# Nanobody substitutions against inosine-5'-monophosphate dehydrogenase

The target is inosine-5'-monophosphate dehydrogenase from Eubacteriales.

Target sequence: MKIRDIMHYEVVMLNPEDTVKKALDLMNEKKINGAPVVDKYRKLQGIVVKADIYRFLIEEGHYDTYPISNIMTKSVVTADIDEDIVDAAQKIIENNIEAIPILEDKKVVGLLSMENIIEHFIELNKRR

Starting nanobody, numbered sequentially along the chain: EVQLVESGGGLVQAGGSLRLSCVASGIDHPLNVVAWYRQPPGNERDWVATILFKYEIYADSVKGRFTVSRDNAKNTLYLQMNSLEPEDTATYYCWDYFEEIWGQGTLVTVSS

Backbone model:
Amino acid sequence: MKIRDIMHYEVVMLNPEDTVKKALDLMNEKKINGAPVVDKYRKLQGIVVKADIYRFLIEEGHYDTYPISNIMTKSVVTADIDEDIVDAAQKIIENNIEAIPILEDKKVVGLLSMENIIEHFIELNKRR
Amino acid sequence: EVQLVESGGGLVQAGGSLRLSCVASGIDHPLNVVAWYRQPPGNERDWVATILFKYEIYADSVKGRFTVSRDNAKNTLYLQMNSLEPEDTATYYCWDYFEEIWGQGTLVTVSS
């Protein structure tokens, strides 16, 4: 089963110049733990997660007015929307990450977490 | 040739326990994405439990009573069934995601 077959949700995306405060506020509002960081053409620039924001903010001299480009992870493992969801799960586990950006035609179209994959596995098993 | 062979089924009284085994032969991969299904008499095949890498996922009807596990050294998938109820009566099948194959099934009958 391909990621395309289960990808039907809107994704929150950030820009490198967004502040740490904006990113954290948006993640709290949308009840998400991470977001891809993209340029104006939706090309992937990095990923930011709440854990990185919290680690940044507890250090002296770090403020929520800083751009997220200062804290984002730039070397990002991705998956194509036409990849199998189990291969995506393996990438998440093997790379010890929480979520993986999904690309279609070199543009970010979503973010896939292990929780999302498990929820879809449960849903599919109910339908057979 | 890849084969899955279930065993351990039988007749058991309500409240009892059984442990099912599924031995995989001819595979060249670990049992990383594998599942148990069951087919009650006269009904469609229902999902029971899945191993998805390090995660174990259960149908609501068996949570807390059934435990899925595996032994990759023996290429064997297990289902420990406790607190069995008459509605657990079914033929139990194992399934491998990568090979897309089923076993022949093992019958579990739970009497009141």

All structures and binding outcomes here are computed predictions, not measurements.

## The CDR loops and the target's helices

How does the starting nanobody fare with phenylalanine in place of Ile57 and tyrosine in place of Phe98?

Result: The variant is superior by the score and becomes the best design so far. In CDR2, Ile57 only grazes target Ile118 and Ile122, whereas Phe57 packs against both and against Phe121. In CDR3, either ring at position 98 rests on target Val86. Fuller hydrophobic packing may help, but neither substitution can be credited alone.

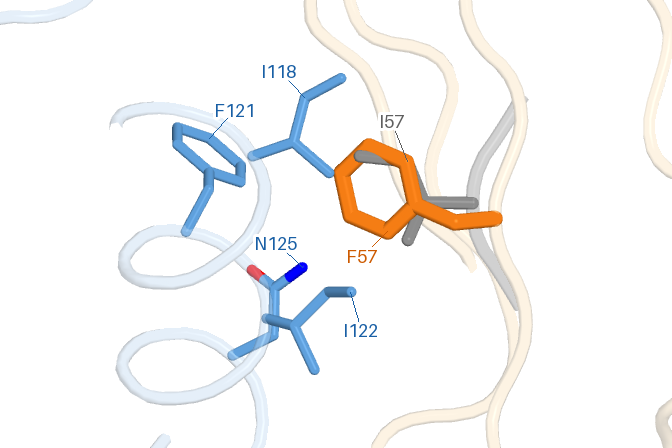
Phenylalanine (orange) in place of binder Ile57 (gray), with target Ile118, Phe121, Ile122 and Asn125 (blue). Here and below, any dashes link polar atoms that lie close in one sampled model; the text goes by what most predictions agree on, which may be fewer bonds.

What happens when the binder also takes glutamate in place of Leu52 and tyrosine in place of Phe53?

Result: Far inferior by the score, this variant is dropped. Leu52 normally meets target Phe121, while Phe53 covers target Val86, Ala89, Gln90 and Ile93. No reliable pose emerges, perhaps because this largely nonpolar surface accommodates a charge and a hydroxyl poorly.

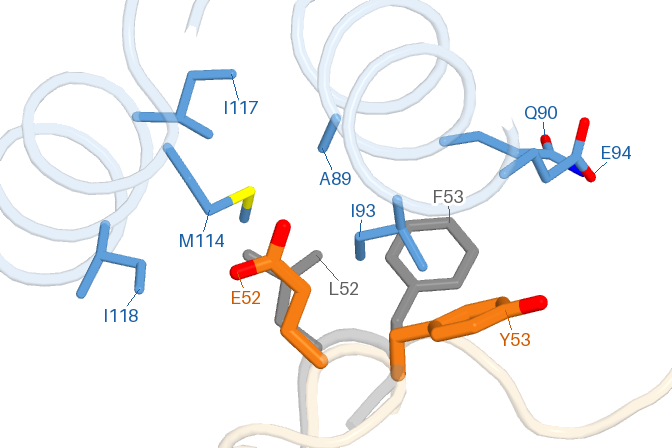
Glutamate in place of binder Leu52 and tyrosine in place of Phe53, overlaid on the earlier pose near target Ala89, Gln90, Ile93 and Met114.

What does leucine in place of binder Phe57 do?

Result: The two designs are about level by the score, and Phe57 stays. Of the ring's target partners, leucine keeps only Ile122, and binder Tyr55 loses target Ile93. The ring's wider reach appears dispensable.

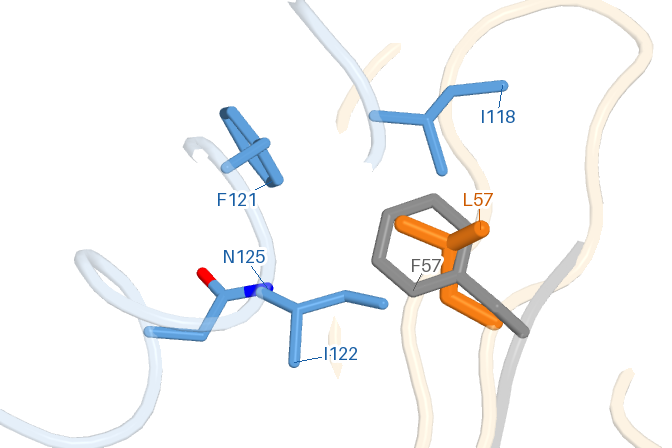
Leucine in place of binder Phe57, beside target Ile118, Phe121 and Ile122.

How does glutamine in place of binder Phe53 compare?

Result: It is far inferior by the score, so Phe53 remains. Glutamine trades the ring's broad packing for a hydrogen bond to target Gln90. The pose shifts, gaining some contacts but losing others at target Asn125 and Arg128. A polar bond seems a poor exchange for covering this patch.

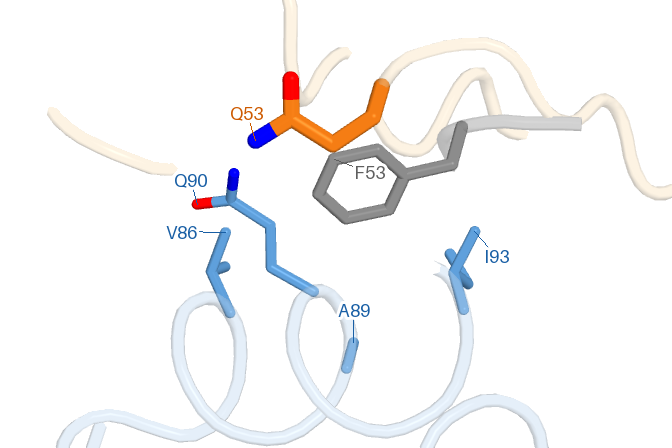
Glutamine in place of binder Phe53, facing target Val86, Ala89, Gln90 and Ile93.

## Around target Arg128 and Val86

What follows from glutamine in place of Trp95 in the binder's CDR3?

Result: Little changes by the score, and Trp95 is kept. Tryptophan lies against target Arg128, whereas glutamine hydrogen-bonds to it. Arginine can partner both rings and hydrogen-bond acceptors, which may explain the tie.

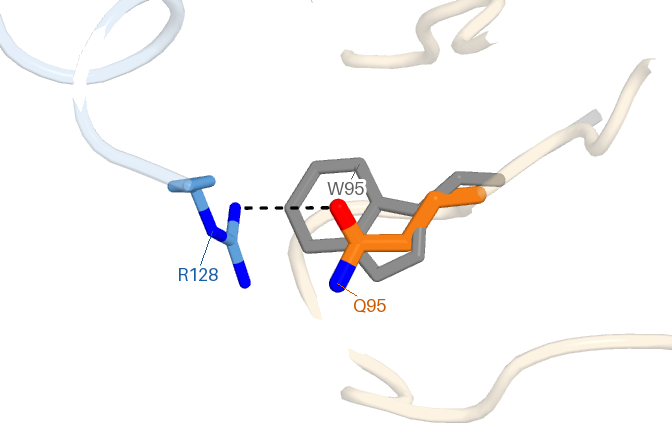
Glutamine in place of binder Trp95, next to target Arg128.

How does the binder respond to phenylalanine in place of Tyr98?

Result: This reversal is comparable by the score, and Tyr98 stays. Both rings contact target Val86, so the hydroxyl seems to add little in this design.

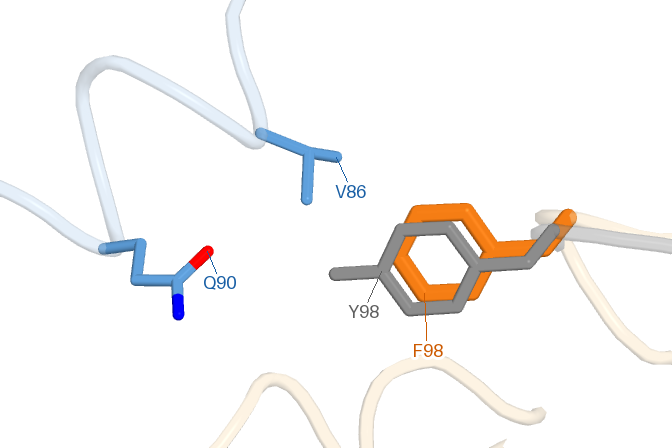
Phenylalanine in place of binder Tyr98, near target Val86 and Gln90.

What about tyrosine in place of binder Phe53 on its own?

Result: The variant is far inferior by the score and is discarded. Phenylalanine fits against target Val86, Ala89, Gln90 and Ile93, but with tyrosine the binder cannot be placed confidently. The patch may lack room or a partner for the hydroxyl. This substitution alone suffices for a loss like that seen alongside Glu52.

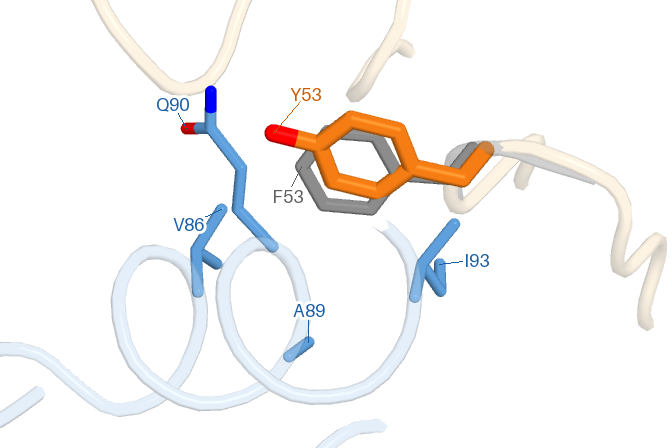
Tyrosine in place of binder Phe53, with target Val86, Ala89, Gln90 and Ile93.

Where does a binder with tryptophan in place of Val33 and methionine in place of Tyr97 stand?

Result: By the score it is far inferior, and neither substitution is kept. Val33 in CDR1 and Tyr97 in CDR3 both touch target Val86 and Phe121, and the tyrosine hydrogen-bonds to target Asp84 and the Met1 backbone. The variant has no dependable pose; crowding by tryptophan, loss of those bonds, or both could be responsible.

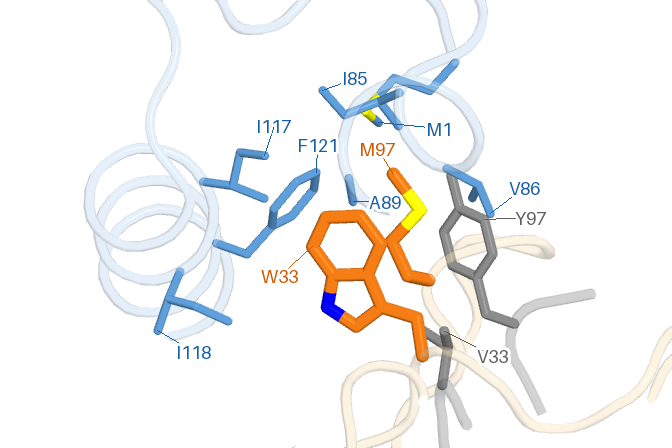
Tryptophan in place of binder Val33 and methionine in place of Tyr97, near target Met1, Val86 and Phe121.

What is the effect of valine in place of binder Tyr98?

Result: Valine is far inferior by the score and is rejected. Tyrosine leans on target Val86, while the variant's placement is uncertain. Since phenylalanine is tolerated, a short, branched side chain probably cannot supply the packing a ring does.

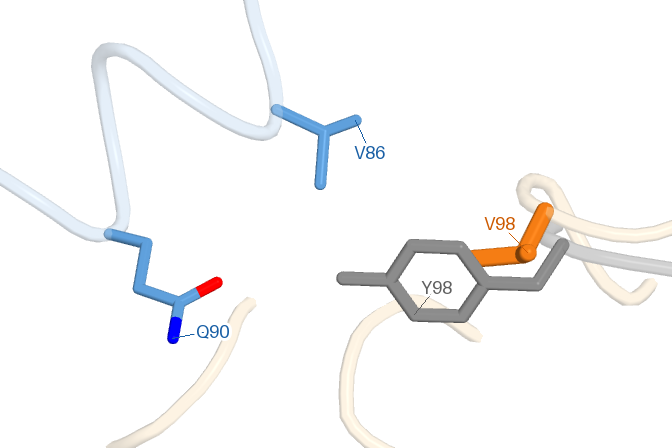
Valine in place of binder Tyr98, beside target Val86 and Gln90.

## The surface around target Phe121

How does the binder fare with tyrosine in place of Phe57 and phenylalanine in place of Tyr97?

Result: The pair is far inferior by the score and is set aside. No trustworthy pose is predicted. One substitution adds a hydroxyl where the binder meets nonpolar target Ile118, Phe121 and Ile122; the other removes one where it bonds to target Met1 and Asp84. Either could be costly.

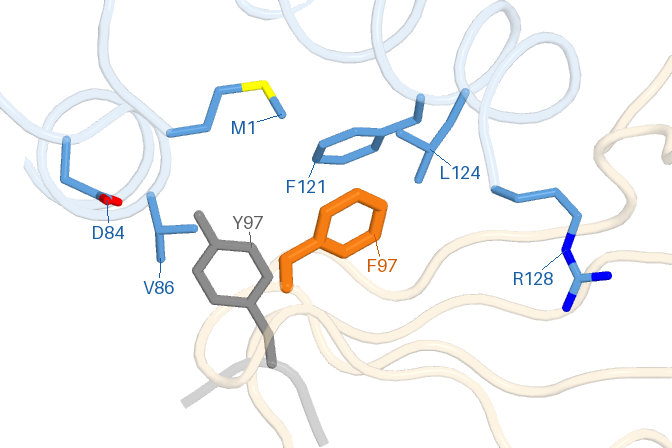
Phenylalanine in place of binder Tyr97, with target Met1, Asp84, Val86 and Phe121.

What if the binder combines leucine in place of Phe57 with phenylalanine in place of Tyr98?

Result: By the score, this roughly matches the best design so far, which is retained. Phe98 still meets target Val86, but Leu57 merely brushes target Ile118, Phe121 and Ile122. These contacts resemble the starting design's, so they leave the first variant's gain unexplained.

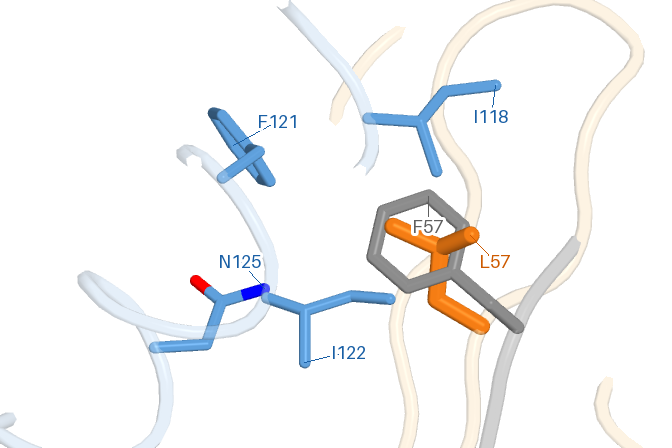
Leucine in place of binder Phe57, near target Ile118, Phe121 and Ile122.

What comes of isoleucine in place of Phe57 and threonine in place of Tyr97 in the binder?

Result: The combination is far inferior by the score and goes no further. Ile57 still reaches target Ile118 and Ile122, though not Phe121. Thr97 loses the bonds to target Met1 and Asp84 and scarcely reaches Val86. That makes threonine the likelier cause, although it is not tested alone.

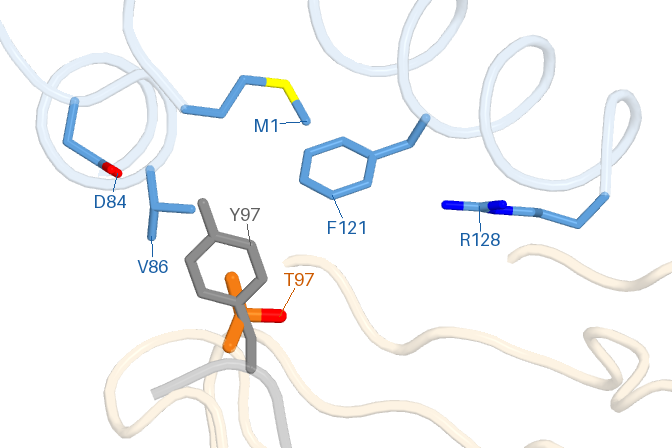
Threonine in place of binder Tyr97, with target Met1, Asp84, Val86 and Phe121.

How does lysine in place of binder Leu52 perform?

Result: It is far inferior by the score, and Leu52 stays. Leucine sits against target Phe121, whereas lysine leaves the pose unresolved. Burying a charge on this hydrophobic surface is probably unfavorable.

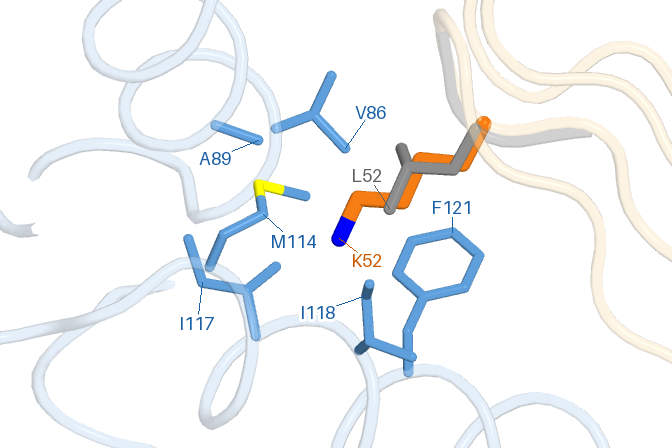
Lysine in place of binder Leu52, overlaid on the earlier pose near target Val86, Met114 and Phe121.

What do valine in place of Phe53 and asparagine in place of Tyr98 do to the binder?

Result: Together they are far inferior by the score, and both are dropped. The variant lacks two rings that contact target Val86 and has no convincing pose. Lost packing is a plausible cause, but the blame cannot be divided.

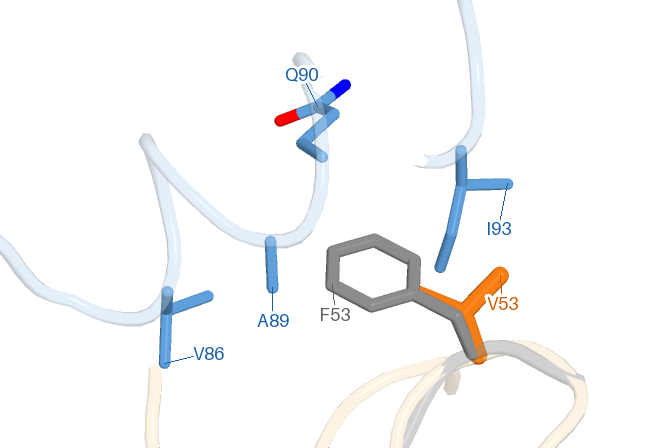
Valine in place of binder Phe53, overlaid on the earlier pose beside target Val86, Ala89, Gln90 and Ile93.

## The target's chain ends and adjoining helices

What happens with aspartate in place of Glu100 in the binder's CDR3?

Result: Superior by the score, this becomes the best design so far. Glutamate has no steady target partner, whereas aspartate forms a salt bridge with target Arg128. The charge is unchanged, so the shorter side chain presumably positions it better.

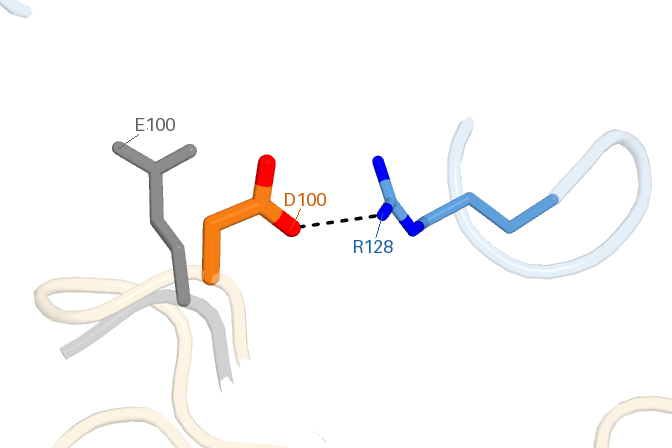
Aspartate in place of binder Glu100, beside target Arg128.

How does tryptophan in place of binder Tyr97 compare?

Result: The variant is inferior by the score, so Tyr97 remains. Tryptophan packs against target Met1, Val86, Phe121 and Leu124 but gives up the hydrogen bonds to Met1 and Asp84. A larger ring apparently does not make up for them.

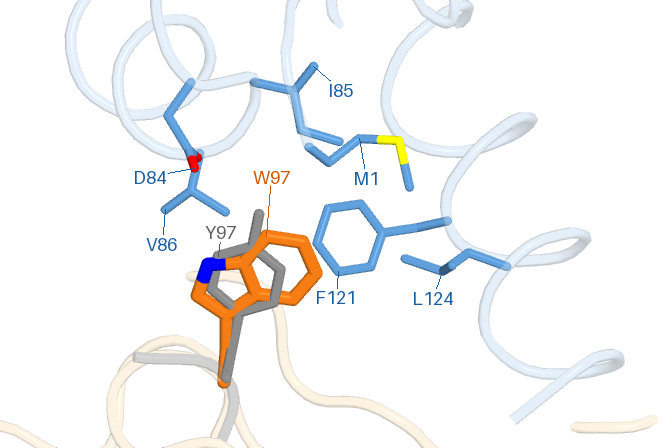
Tryptophan in place of binder Tyr97, among target Met1, Asp84, Val86, Phe121 and Leu124.

What about phenylalanine in place of Tyr55 in the binder's CDR2?

Result: The designs are about equal by the score, and Tyr55 is kept. Either ring contacts target Ile93, Met114 and Ile118, suggesting that the hydroxyl matters little.

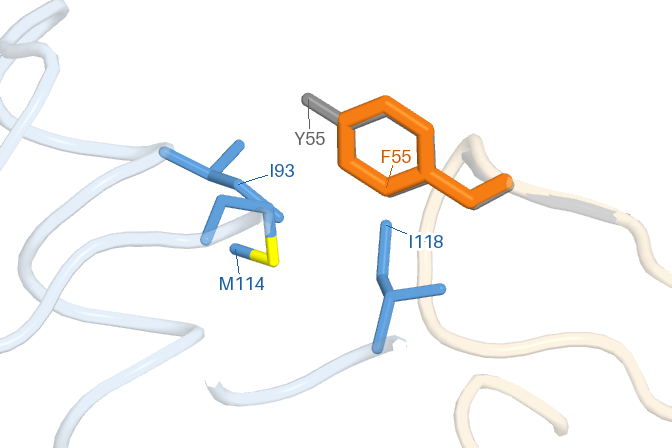
Phenylalanine in place of binder Tyr55, facing target Ile93, Met114 and Ile118.

What does alanine in place of binder Val33 do?

Result: Alanine is superior by the score and is carried forward. Like valine, it touches target Val86 and Phe121. Binder Thr50 gains packing with target Ile122, binder Leu52 reaches target Val86, and binder Tyr98 hydrogen-bonds to target Asp87, while binder Tyr37, Tyr55 and Phe57 lose some contact. The smaller residue may let its neighbors settle more favorably.

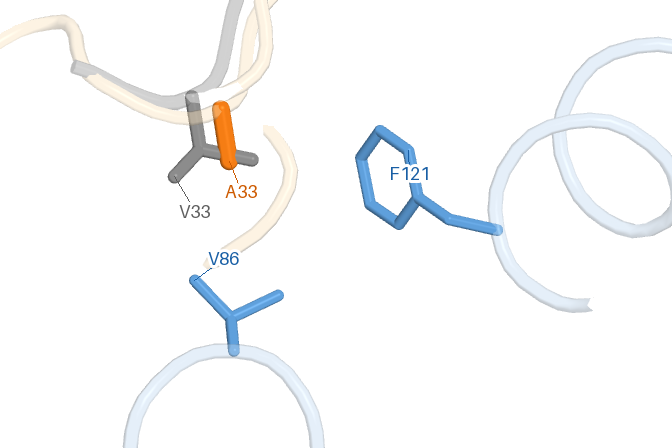
Alanine in place of binder Val33, near target Val86 and Phe121.

With Ala33 present, how does the binder respond to glutamate in place of Asp100?

Result: The reversal is far inferior by the score, so Asp100 stays. The salt bridge to target Arg128 disappears, and glutamate only skims target Met1. Binder Ala33 loses target Phe121, and contacts with target Asn125 rearrange. Side-chain length again seems to matter.

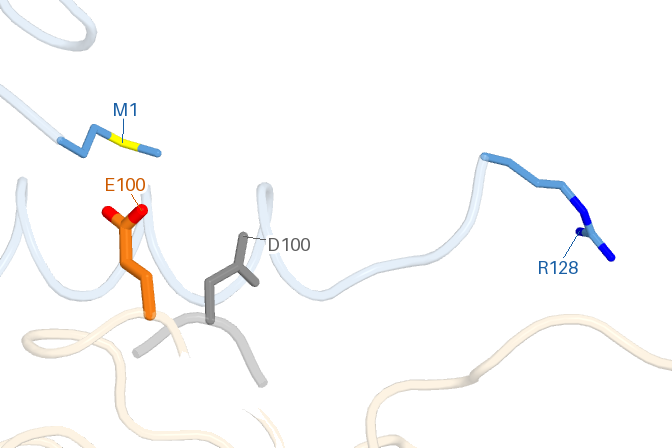
Glutamate in place of binder Asp100, with target Met1 and Arg128.

## The whole interface

The best design overall has alanine in place of Val33, phenylalanine in place of Ile57, tyrosine in place of Phe98 and aspartate in place of Glu100. It is far superior to the start by the score, and its interface is predicted with confidence.

Final sequence: EVQLVESGGGLVQAGGSLRLSCVASGIDHPLNAVAWYRQPPGNERDWVATILFKYEFYADSVKGRFTVSRDNAKNTLYLQMNSLEPEDTATYYCWDYYEDIWGQGTLVTVSS

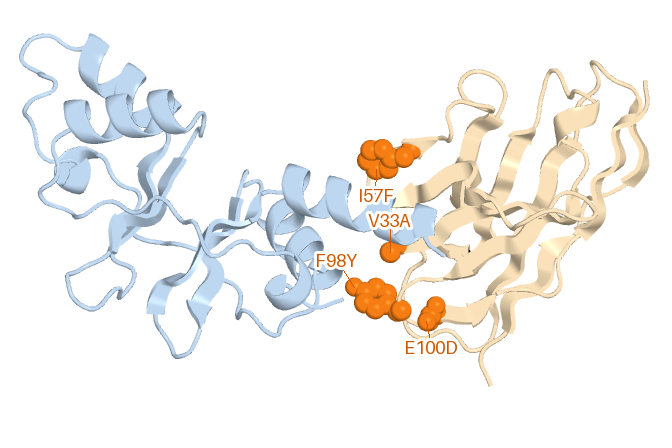
The final complex, with the target pale blue, the binder pale orange and side chains that differ from the start as orange spheres.

The predictions favor a binder that covers the target's hydrophobic helical surface, around Val86, Ile93, Ile118 and Phe121, with closely fitted side chains. In the binder, that means phenylalanine at 53, nonpolar leucine at 52, small alanine at 33 and an aromatic ring at 98. They also favor specific polar anchors: binder Tyr97 bonding to target Met1 and Asp84, and binder Asp100 pairing with target Arg128. Binder positions 55, 57 and 95 are more forgiving, accepting phenylalanine, leucine and glutamine respectively.

For predicted binding, the binder substitutions to avoid are a charge at 52, a polar group at 53, loss of the ring at 98, loss of tyrosine's hydrogen bonds at 97 and the longer acid at 100.